# Reading a nanobody interface on a HicA toxin

The surface that this nanobody covers spans one side of a helix, the neighbouring strands and nearby loops of a bacterial HicA family toxin, from a type II toxin-antitoxin system. It presents methionine, tryptophan and tyrosine side chains alongside charged and polar groups.

Target sequence: MPPRARQVMRLLEQDGWRWTRSTGSHYIYVHPSKPGHVAVPGPPNREIRPGLYHAILRQAGLKGGRR

Starting nanobody: QLQLVESGGGLVQAGGSLRLSCTASGSAFRMGWFRQGPGKEREFVAYISESGSSTYYADSVKGRFTISRDNAKNTLYLQMNSLKSEDTAVYYCAAMSYDSDPAAVWGKGTRVTVSS

Here is the predicted structure of the unmutated complex.
Amino acid sequence: MPPRARQVMRLLEQDGWRWTRSTGSHYIYVHPSKPGHVAVPGPPNREIRPGLYHAILRQAGLKGGRR
Amino acid sequence: QLQLVESGGGLVQAGGSLRLSCTASGSAFRMGWFRQGPGKEREFVAYISESGSSTYYADSVKGRFTISRDNAKNTLYLQMNSLKSEDTAVYYCAAMSYDSDPAAVWGKGTRVTVSS
């Protein structure tokens, strides 16, 4: 069951990631206490392929993002 | 195409208050305020969920700024209290679009100048 971009955004926001800007079709998130950036492709209804979903969660340090 | 128009900027003395408004031409998902000071990169100020139930603030404005939205009017607000000279910037409204590329749209900005 592939998640949508809005579901990924909600997970990031719940962990403290914040939208900081966008680049073309992507929303860029940063976290006040975690390094790096996380990019989520838009629009909010966009289906996120399983590989990309896991990569986003891994970059965000979220439990569900580990292989 | 979603369009955003900001208003409410101006000149205000330190310690004062301003209320910024941003009217959207239609429904938007997440909405937020960003700002760019002279010679600086654009920075996050605050953003708010579609329903208004969740809000997020930059540390530099917490306790002084309040973001809100009125979905019946498609309008986003930023109440700015206890203004400091460091708050001087062009303030931009931004919104996530539901349907189109680009993923976000931006207003042209409204200038806020805080004098001592």

Residues are numbered sequentially along each chain, without an antibody numbering scheme. Every structure and outcome here reflects a computed picture of the interface, and none comes from an experiment.

In the starting complex, the binder's first complementarity-determining region (CDR1) lies against the target helix, its framework faces the strands, and CDR3 extends across the strands to a loop. Each design carries one mutation and is compared with the working design, the best found up to that point.

## CDR1 and the framework face

F29I replaces an aromatic ring in CDR1 with a branched aliphatic side chain, and the modelled interface deteriorates. Binder Phe29 rests against target Arg6, Met9 and Pro44, bridging the helix and a loop. With isoleucine, the binder cannot be placed reliably. Hydrophobicity alone seems insufficient here, and the breadth of the ring probably matters.

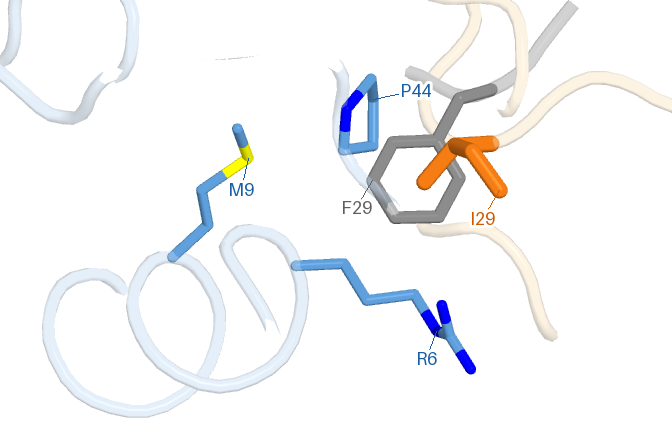
F29I beside target Arg6, Met9 and Pro44, with the old side chain in gray, the new one in orange and target residues in blue. The close-ups each come from a single predicted structure, whose polar contacts are dashed; the description keeps to bonds found in a majority of the models.

G32W, on the strand following CDR1, is predicted to diminish binding. Binder Gly32 has no consistent contact with the target, and the tryptophan design yields no dependable complex. A large indole may crowd the space near target Trp19, although no contacts are available to confirm this.

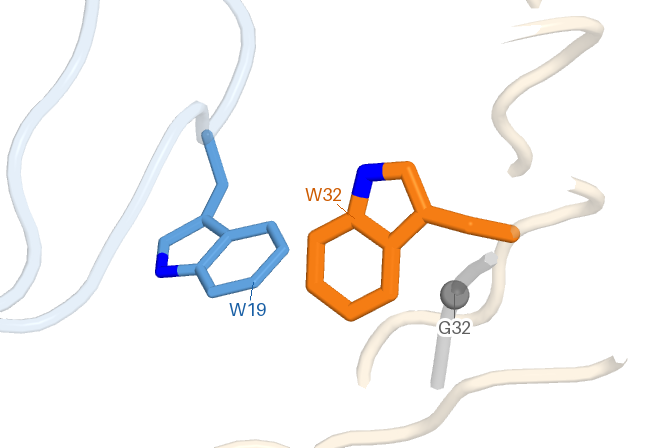
G32W and target Trp19.

With Y47K, at the framework's border with CDR2, the modelled interface deteriorates. Binder Tyr47 hydrogen-bonds to target Glu13 and lies against Glu13, Arg18 and Trp19. Lysine could in principle pair with the glutamate, but the binder's position becomes uncertain, suggesting that a flexible cation is a poor substitute for the ring and its hydroxyl.

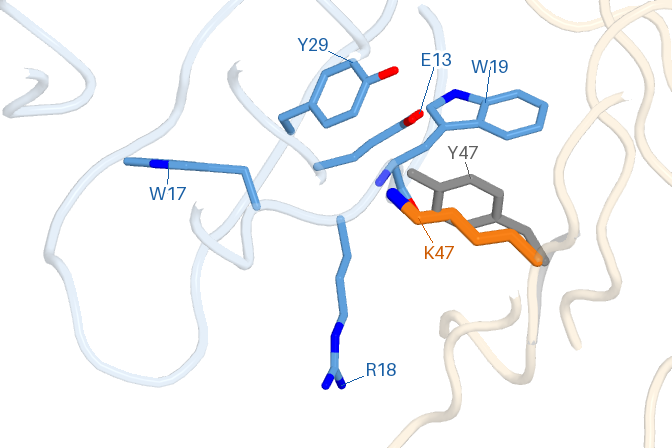
Y47K laid onto the earlier design's pose, with target Glu13, Trp17, Arg18, Trp19 and Tyr29.

Arginine at the same position, Y47R, is also predicted to diminish binding. Its guanidinium group is flat and can donate hydrogen bonds, yet no convincing arrangement replaces tyrosine's contacts with target Glu13, Arg18 and Trp19. This mixed patch may prefer a neutral aromatic partner. The starting sequence remains the working design.

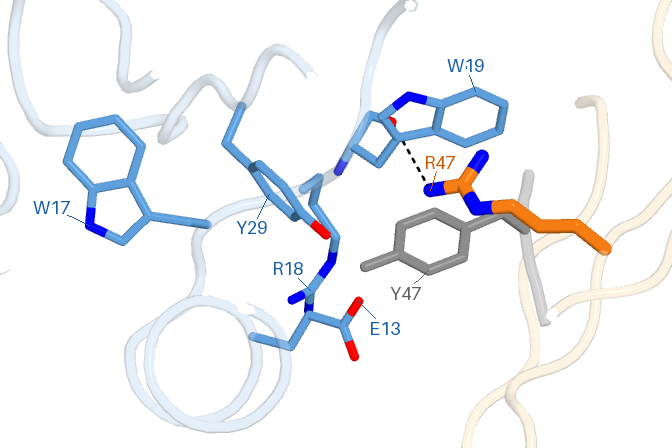
Y47R among target Glu13, Trp17, Arg18, Trp19 and Tyr29.

## CDR3 across the strands and loops

S97G removes a small polar side chain from CDR3, and the modelled interface improves greatly. Binder Ser97 only grazes target Tyr27 and Pro44; glycine is similarly peripheral, also brushing Pro43. The larger changes lie elsewhere. Binder Phe29 now packs against target Arg10, binder Glu50 forms a salt bridge with that arginine, and binder Met96 reaches target Pro44. Meanwhile, binder Ala103 gives up its packing with target Ser25 and Tyr27, and binder Ala104 leaves target Trp19. Glycine's backbone freedom may let the loop settle differently. S97G is carried forward in the working design.

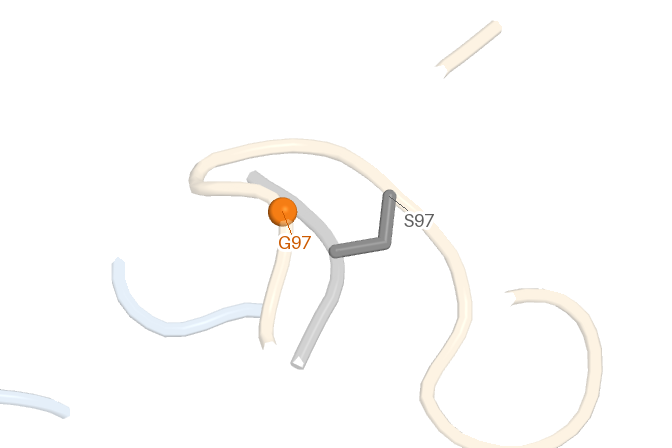
S97G, with no target residue close enough to be drawn.

Farther along CDR3, P102R is predicted to diminish binding sharply. In the working design, binder Pro102 nestles against target Ser25, His26, Tyr27 and Gly42, whereas the arginine design has no trustworthy placement. Proline is compact and restrains the backbone, and a long, charged replacement plausibly sacrifices both fit and loop shape.

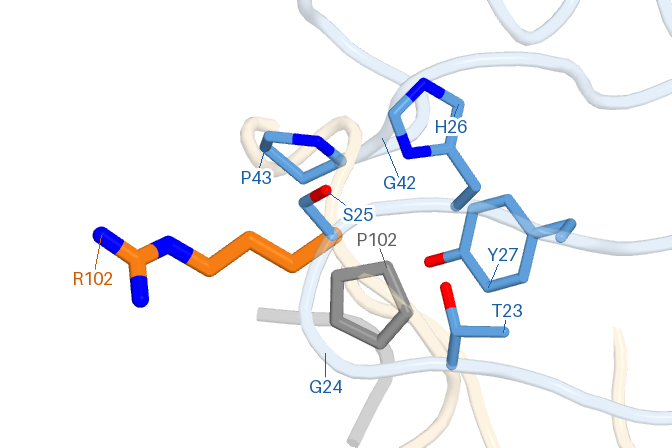
P102R laid onto the earlier design's pose, with target Thr23 through Tyr27, Gly42 and Pro43.

The modelled interface deteriorates severely with D99L, also in CDR3. Binder Asp99 touches target Asn45 and hydrogen-bonds to it. Leucine is roughly similar in shape, but its side chain cannot make that bond, which may be why the complex is no longer well defined.

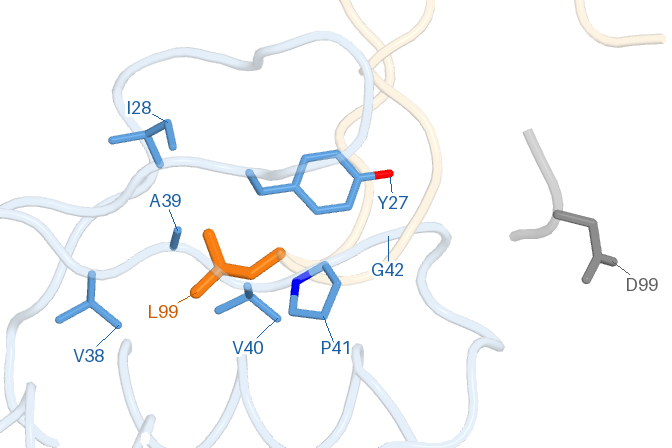
D99L laid onto the earlier design's pose, with target Tyr27, Ile28 and Val38 through Gly42.

M96R puts a charge near the start of CDR3 and is predicted to diminish binding greatly. Binder Met96 fits among target Met9, Trp19, Tyr27 and Pro44, a largely nonpolar setting suited to its pliable thioether chain. Arginine leaves the binding mode unresolved, probably because burying a charge there is costly.

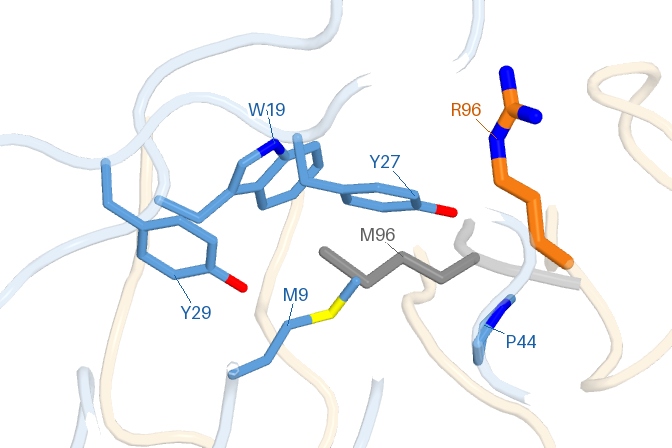
M96R with target Met9, Trp19, Tyr27, Tyr29 and Pro44.

## Around target Glu13 and Trp19

Y47E brings an acid to the edge of CDR2, and the modelled interface deteriorates markedly. Binder Tyr47 has its original contacts with target Glu13, Arg18 and Trp19, plus, at this stage, a hydrogen bond to the Trp19 backbone. Glutamate gives no reliable complex. Repulsion from target Glu13 may contribute, but since lysine and arginine also fare poorly, loss of the phenolic ring is the likelier common cause.

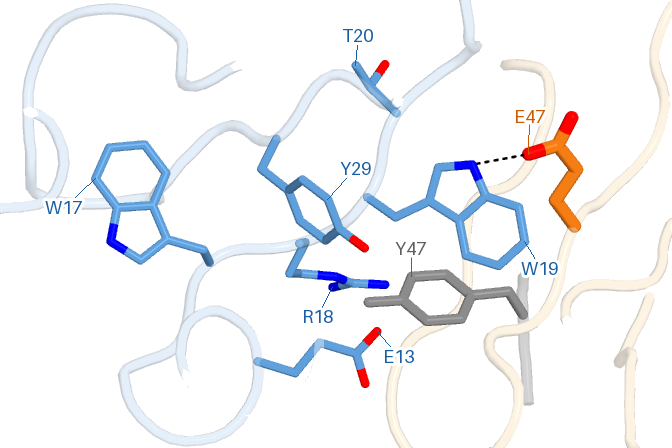
Y47E near target Glu13, Trp17 through Thr20, and Tyr29.

In CDR1, R30H is predicted to diminish binding. Binder Arg30 forms a salt bridge with target Glu13 and leans on Trp19, but also sits near the like charge of target Arg10. Histidine instead packs against target Trp19 and Tyr27 and hydrogen-bonds to Tyr29. The binder shifts: its Phe29 exchanges target Arg10 for Tyr27, its Pro102 gains target Ser22 and Gly24, and its Phe34 loses target Trp19 and Thr20. The new contacts apparently fail to repay those displaced.

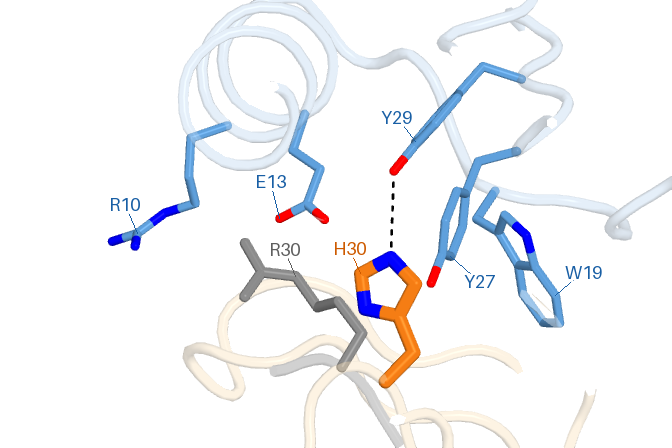
R30H with target Arg10, Glu13, Trp19, Tyr27 and Tyr29.

Removing that side chain altogether, R30G, is predicted to boost binding greatly. Glycine makes no persistent target contact, so the salt bridge to target Glu13 and the packing with Trp19 disappear along with the close approach to Arg10. The binder shifts, and its Tyr56 now lies against target Trp19 and hydrogen-bonds to that residue's backbone. In exchange, binder Tyr47, Ala94 and Met96 lose their packing with target Arg18, Trp19 and Pro44, respectively, and binder Lys62 nears the like charge of target Arg18.

Relief of repulsion is unlikely to be the whole explanation, since histidine is also mostly uncharged. The vacated space may permit a better seating of the binder. The working design now carries R30G/S97G.

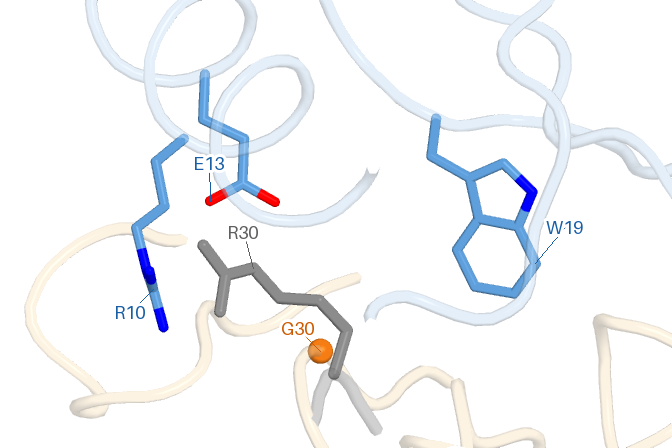
R30G with target Arg10, Glu13 and Trp19.

## The target loops at Gly24 and Asn45

When D99S shortens a polar side chain in CDR3, the modelled interface deteriorates. Serine preserves the hydrogen bond to target Asn45 but lacks aspartate's packing against it. Together with the leucine design, this suggests that hydrogen bonding is only part of the requirement, and that aspartate's size or charge also helps.

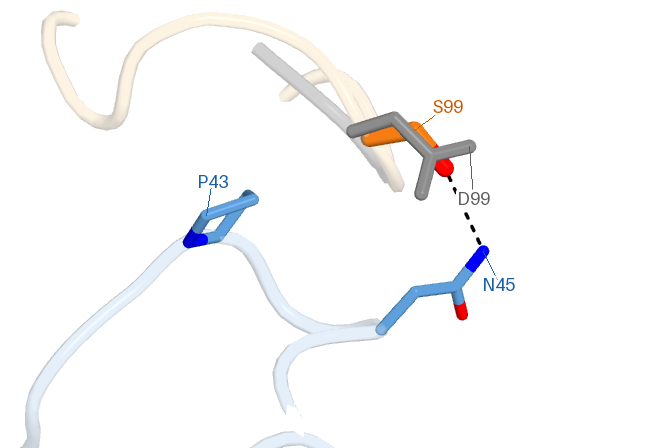
D99S beside target Pro43 and Asn45.

A103N, late in CDR3, is predicted to diminish binding. In the current working design, binder Ala103 packs against target Ser25 and Tyr27, while its backbone hydrogen-bonds to Tyr27 and to the backbone of target Gly24. Asparagine merely skims target Ser22, Thr23 and Gly24. Neighbouring binder Pro102 gains contacts, but binder Phe34 and Phe44 come away from target Thr20, and binder Tyr56 loses its packing with target Trp19. A small side chain probably lets the main chain approach closely enough to bond.

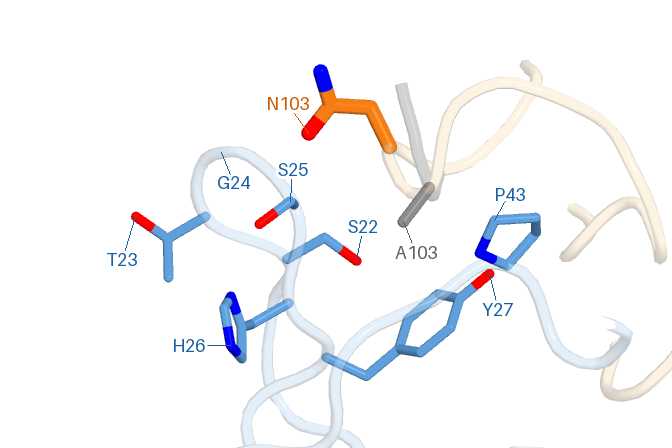
A103N with target Ser22 through Tyr27 and Pro43.

Y98K exchanges a CDR3 aromatic for a flexible cation, and the modelled interface deteriorates greatly. Binder Tyr98 lies along target Pro44 and Asn45 and shares a main-chain hydrogen bond with Asn45; lysine only brushes target Pro43. Despite some new contacts elsewhere, binder Phe29 leaves target Arg6, Met9 and Arg10 for Asn45. The tyrosine may therefore help position CDR1 as well as its own loop.

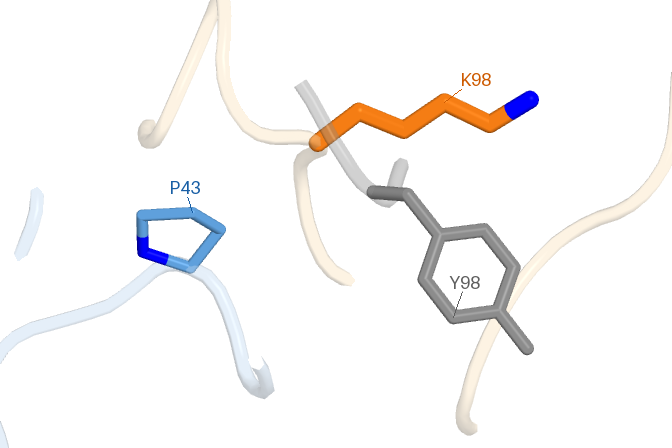
Y98K near target Pro43, with the old binder laid onto the new pose.

A smaller ring at this site, Y98H, is likewise predicted to diminish binding steeply. Histidine replaces tyrosine's packing and backbone bond with a glancing contact to target Pro43. Binder Phe29 again moves to target Asn45, losing Met9 and Arg10, and the salt bridge from binder Glu50 to target Arg10 breaks. Aromaticity alone appears inadequate, and tyrosine's larger surface may be what holds the backbone in register.

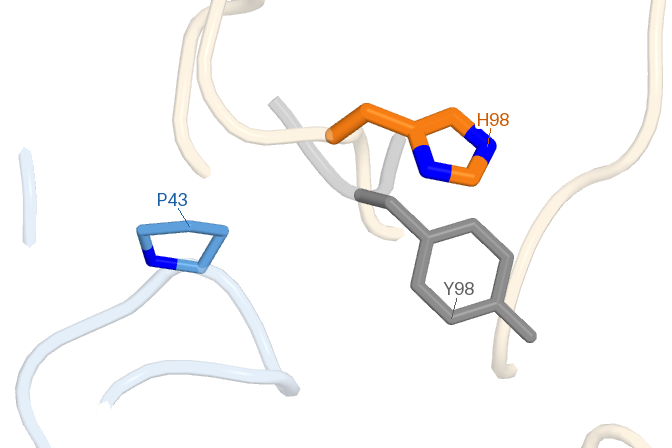
Y98H near target Pro43, with the old binder laid onto the new pose.

## Between target Met9 and Pro44

With F29P in CDR1, the modelled interface deteriorates substantially. Binder Phe29 covers target Arg6, Met9, Arg10 and Pro44, whereas proline scarcely reaches Pro44. The binder shifts, and although its Ala104 meets target Trp19, its Glu50 loses the salt bridge to target Arg10 and its Tyr98 separates from target Asn45. As with isoleucine, the missing ring is a likely cause, perhaps compounded by proline's backbone restraint.

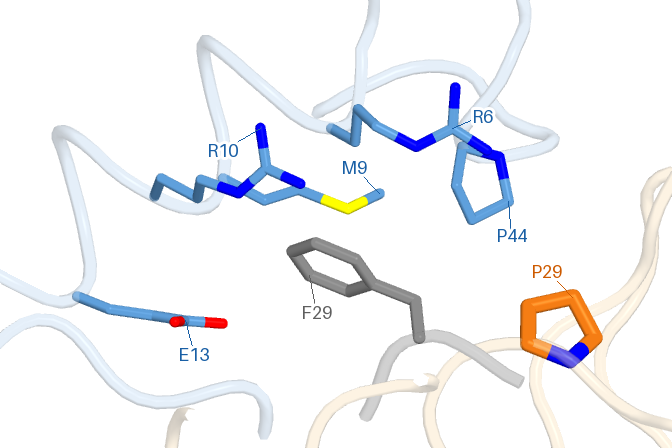
F29P with target Arg6, Met9, Arg10, Glu13 and Pro44.

M96G strips a side chain from CDR3 and is predicted to diminish binding severely. Binder Met96 contacts target Met9, Trp19 and Tyr27, and without it no credible docking emerges. The glycine and arginine designs together suggest that this site needs to be filled with something nonpolar.

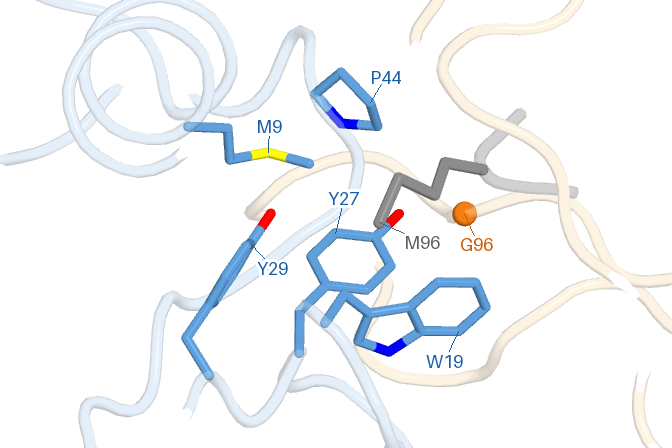
M96G laid onto the earlier design's pose, with target Met9, Trp19, Tyr27, Tyr29 and Pro44.

At the adjacent position, G97I makes the modelled interface deteriorate sharply. Isoleucine, like glycine, only grazes target Tyr27, Pro43 and Pro44, so local contacts do not explain the result. Farther away, binder Pro102 gains contacts while binder Phe34 and Phe44 lose target Thr20 and binder Tyr56 stops packing against target Trp19. Since glycine outperforms both serine and isoleucine, this position probably acts through loop conformation.

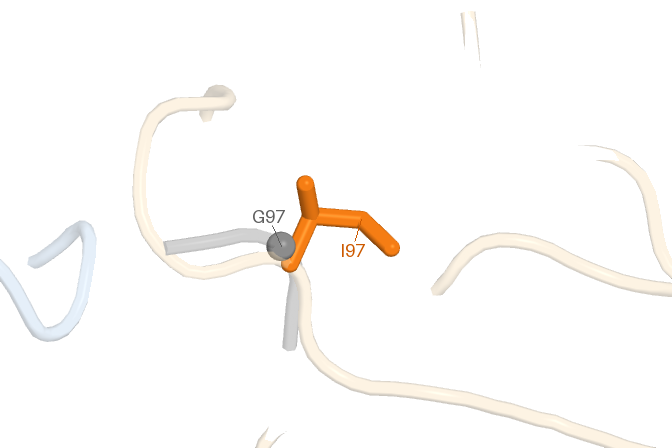
G97I, with no target residue near enough to be drawn.

## The interface as a whole

The best design overall is R30G/S97G, whose interface is confidently modelled and greatly improved over the start.

Final nanobody: QLQLVESGGGLVQAGGSLRLSCTASGSAFGMGWFRQGPGKEREFVAYISESGSSTYYADSVKGRFTISRDNAKNTLYLQMNSLKSEDTAVYYCAAMGYDSDPAAVWGKGTRVTVSS

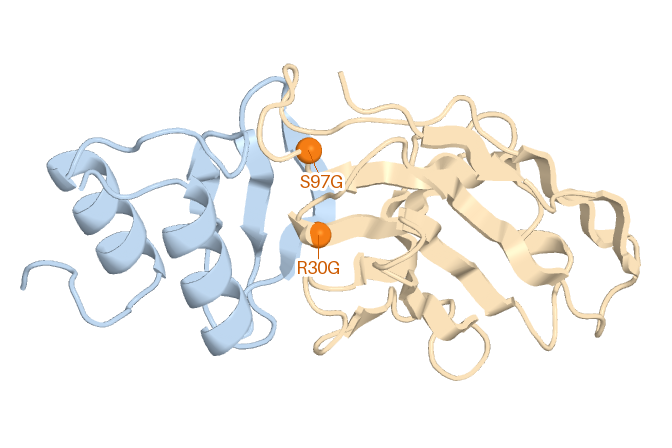
The whole final complex, with the target in pale blue, the binder in pale orange and the positions changed by R30G/S97G as orange spheres.

The predictions favor a binder that covers target Met9, Trp19, Tyr27 and Pro44 with substantial, uncharged side chains. On the binder, that means a broad ring at Phe29 against the helix, a flexible nonpolar chain at Met96, and Tyr98 along target Pro44 and Asn45. Binder Tyr47 supplies both a ring for target Trp19 and a hydrogen bond to target Glu13, while binder Phe34, Phe44 and Tyr56, not themselves varied, extend the aromatic cover over the strands.

At the margins, the models favor binder Asp99 against target Asn45 and a small Ala103 whose backbone can reach target Gly24. They also retain binder Pro102 and the salt bridge from binder Glu50 to target Arg10. At binder positions 30 and 97 they prefer glycine to the alternatives tried, apparently because space and flexibility let other residues seat well.

The predictions disfavor charges in place of binder Tyr47, Met96, Tyr98 or Pro102, smaller substitutes for Phe29, Met96 or Tyr98, and added bulk at positions 32, 97 or 103. On this surface, even a salt bridge can be worth giving up when the modelled fit of the whole binder benefits.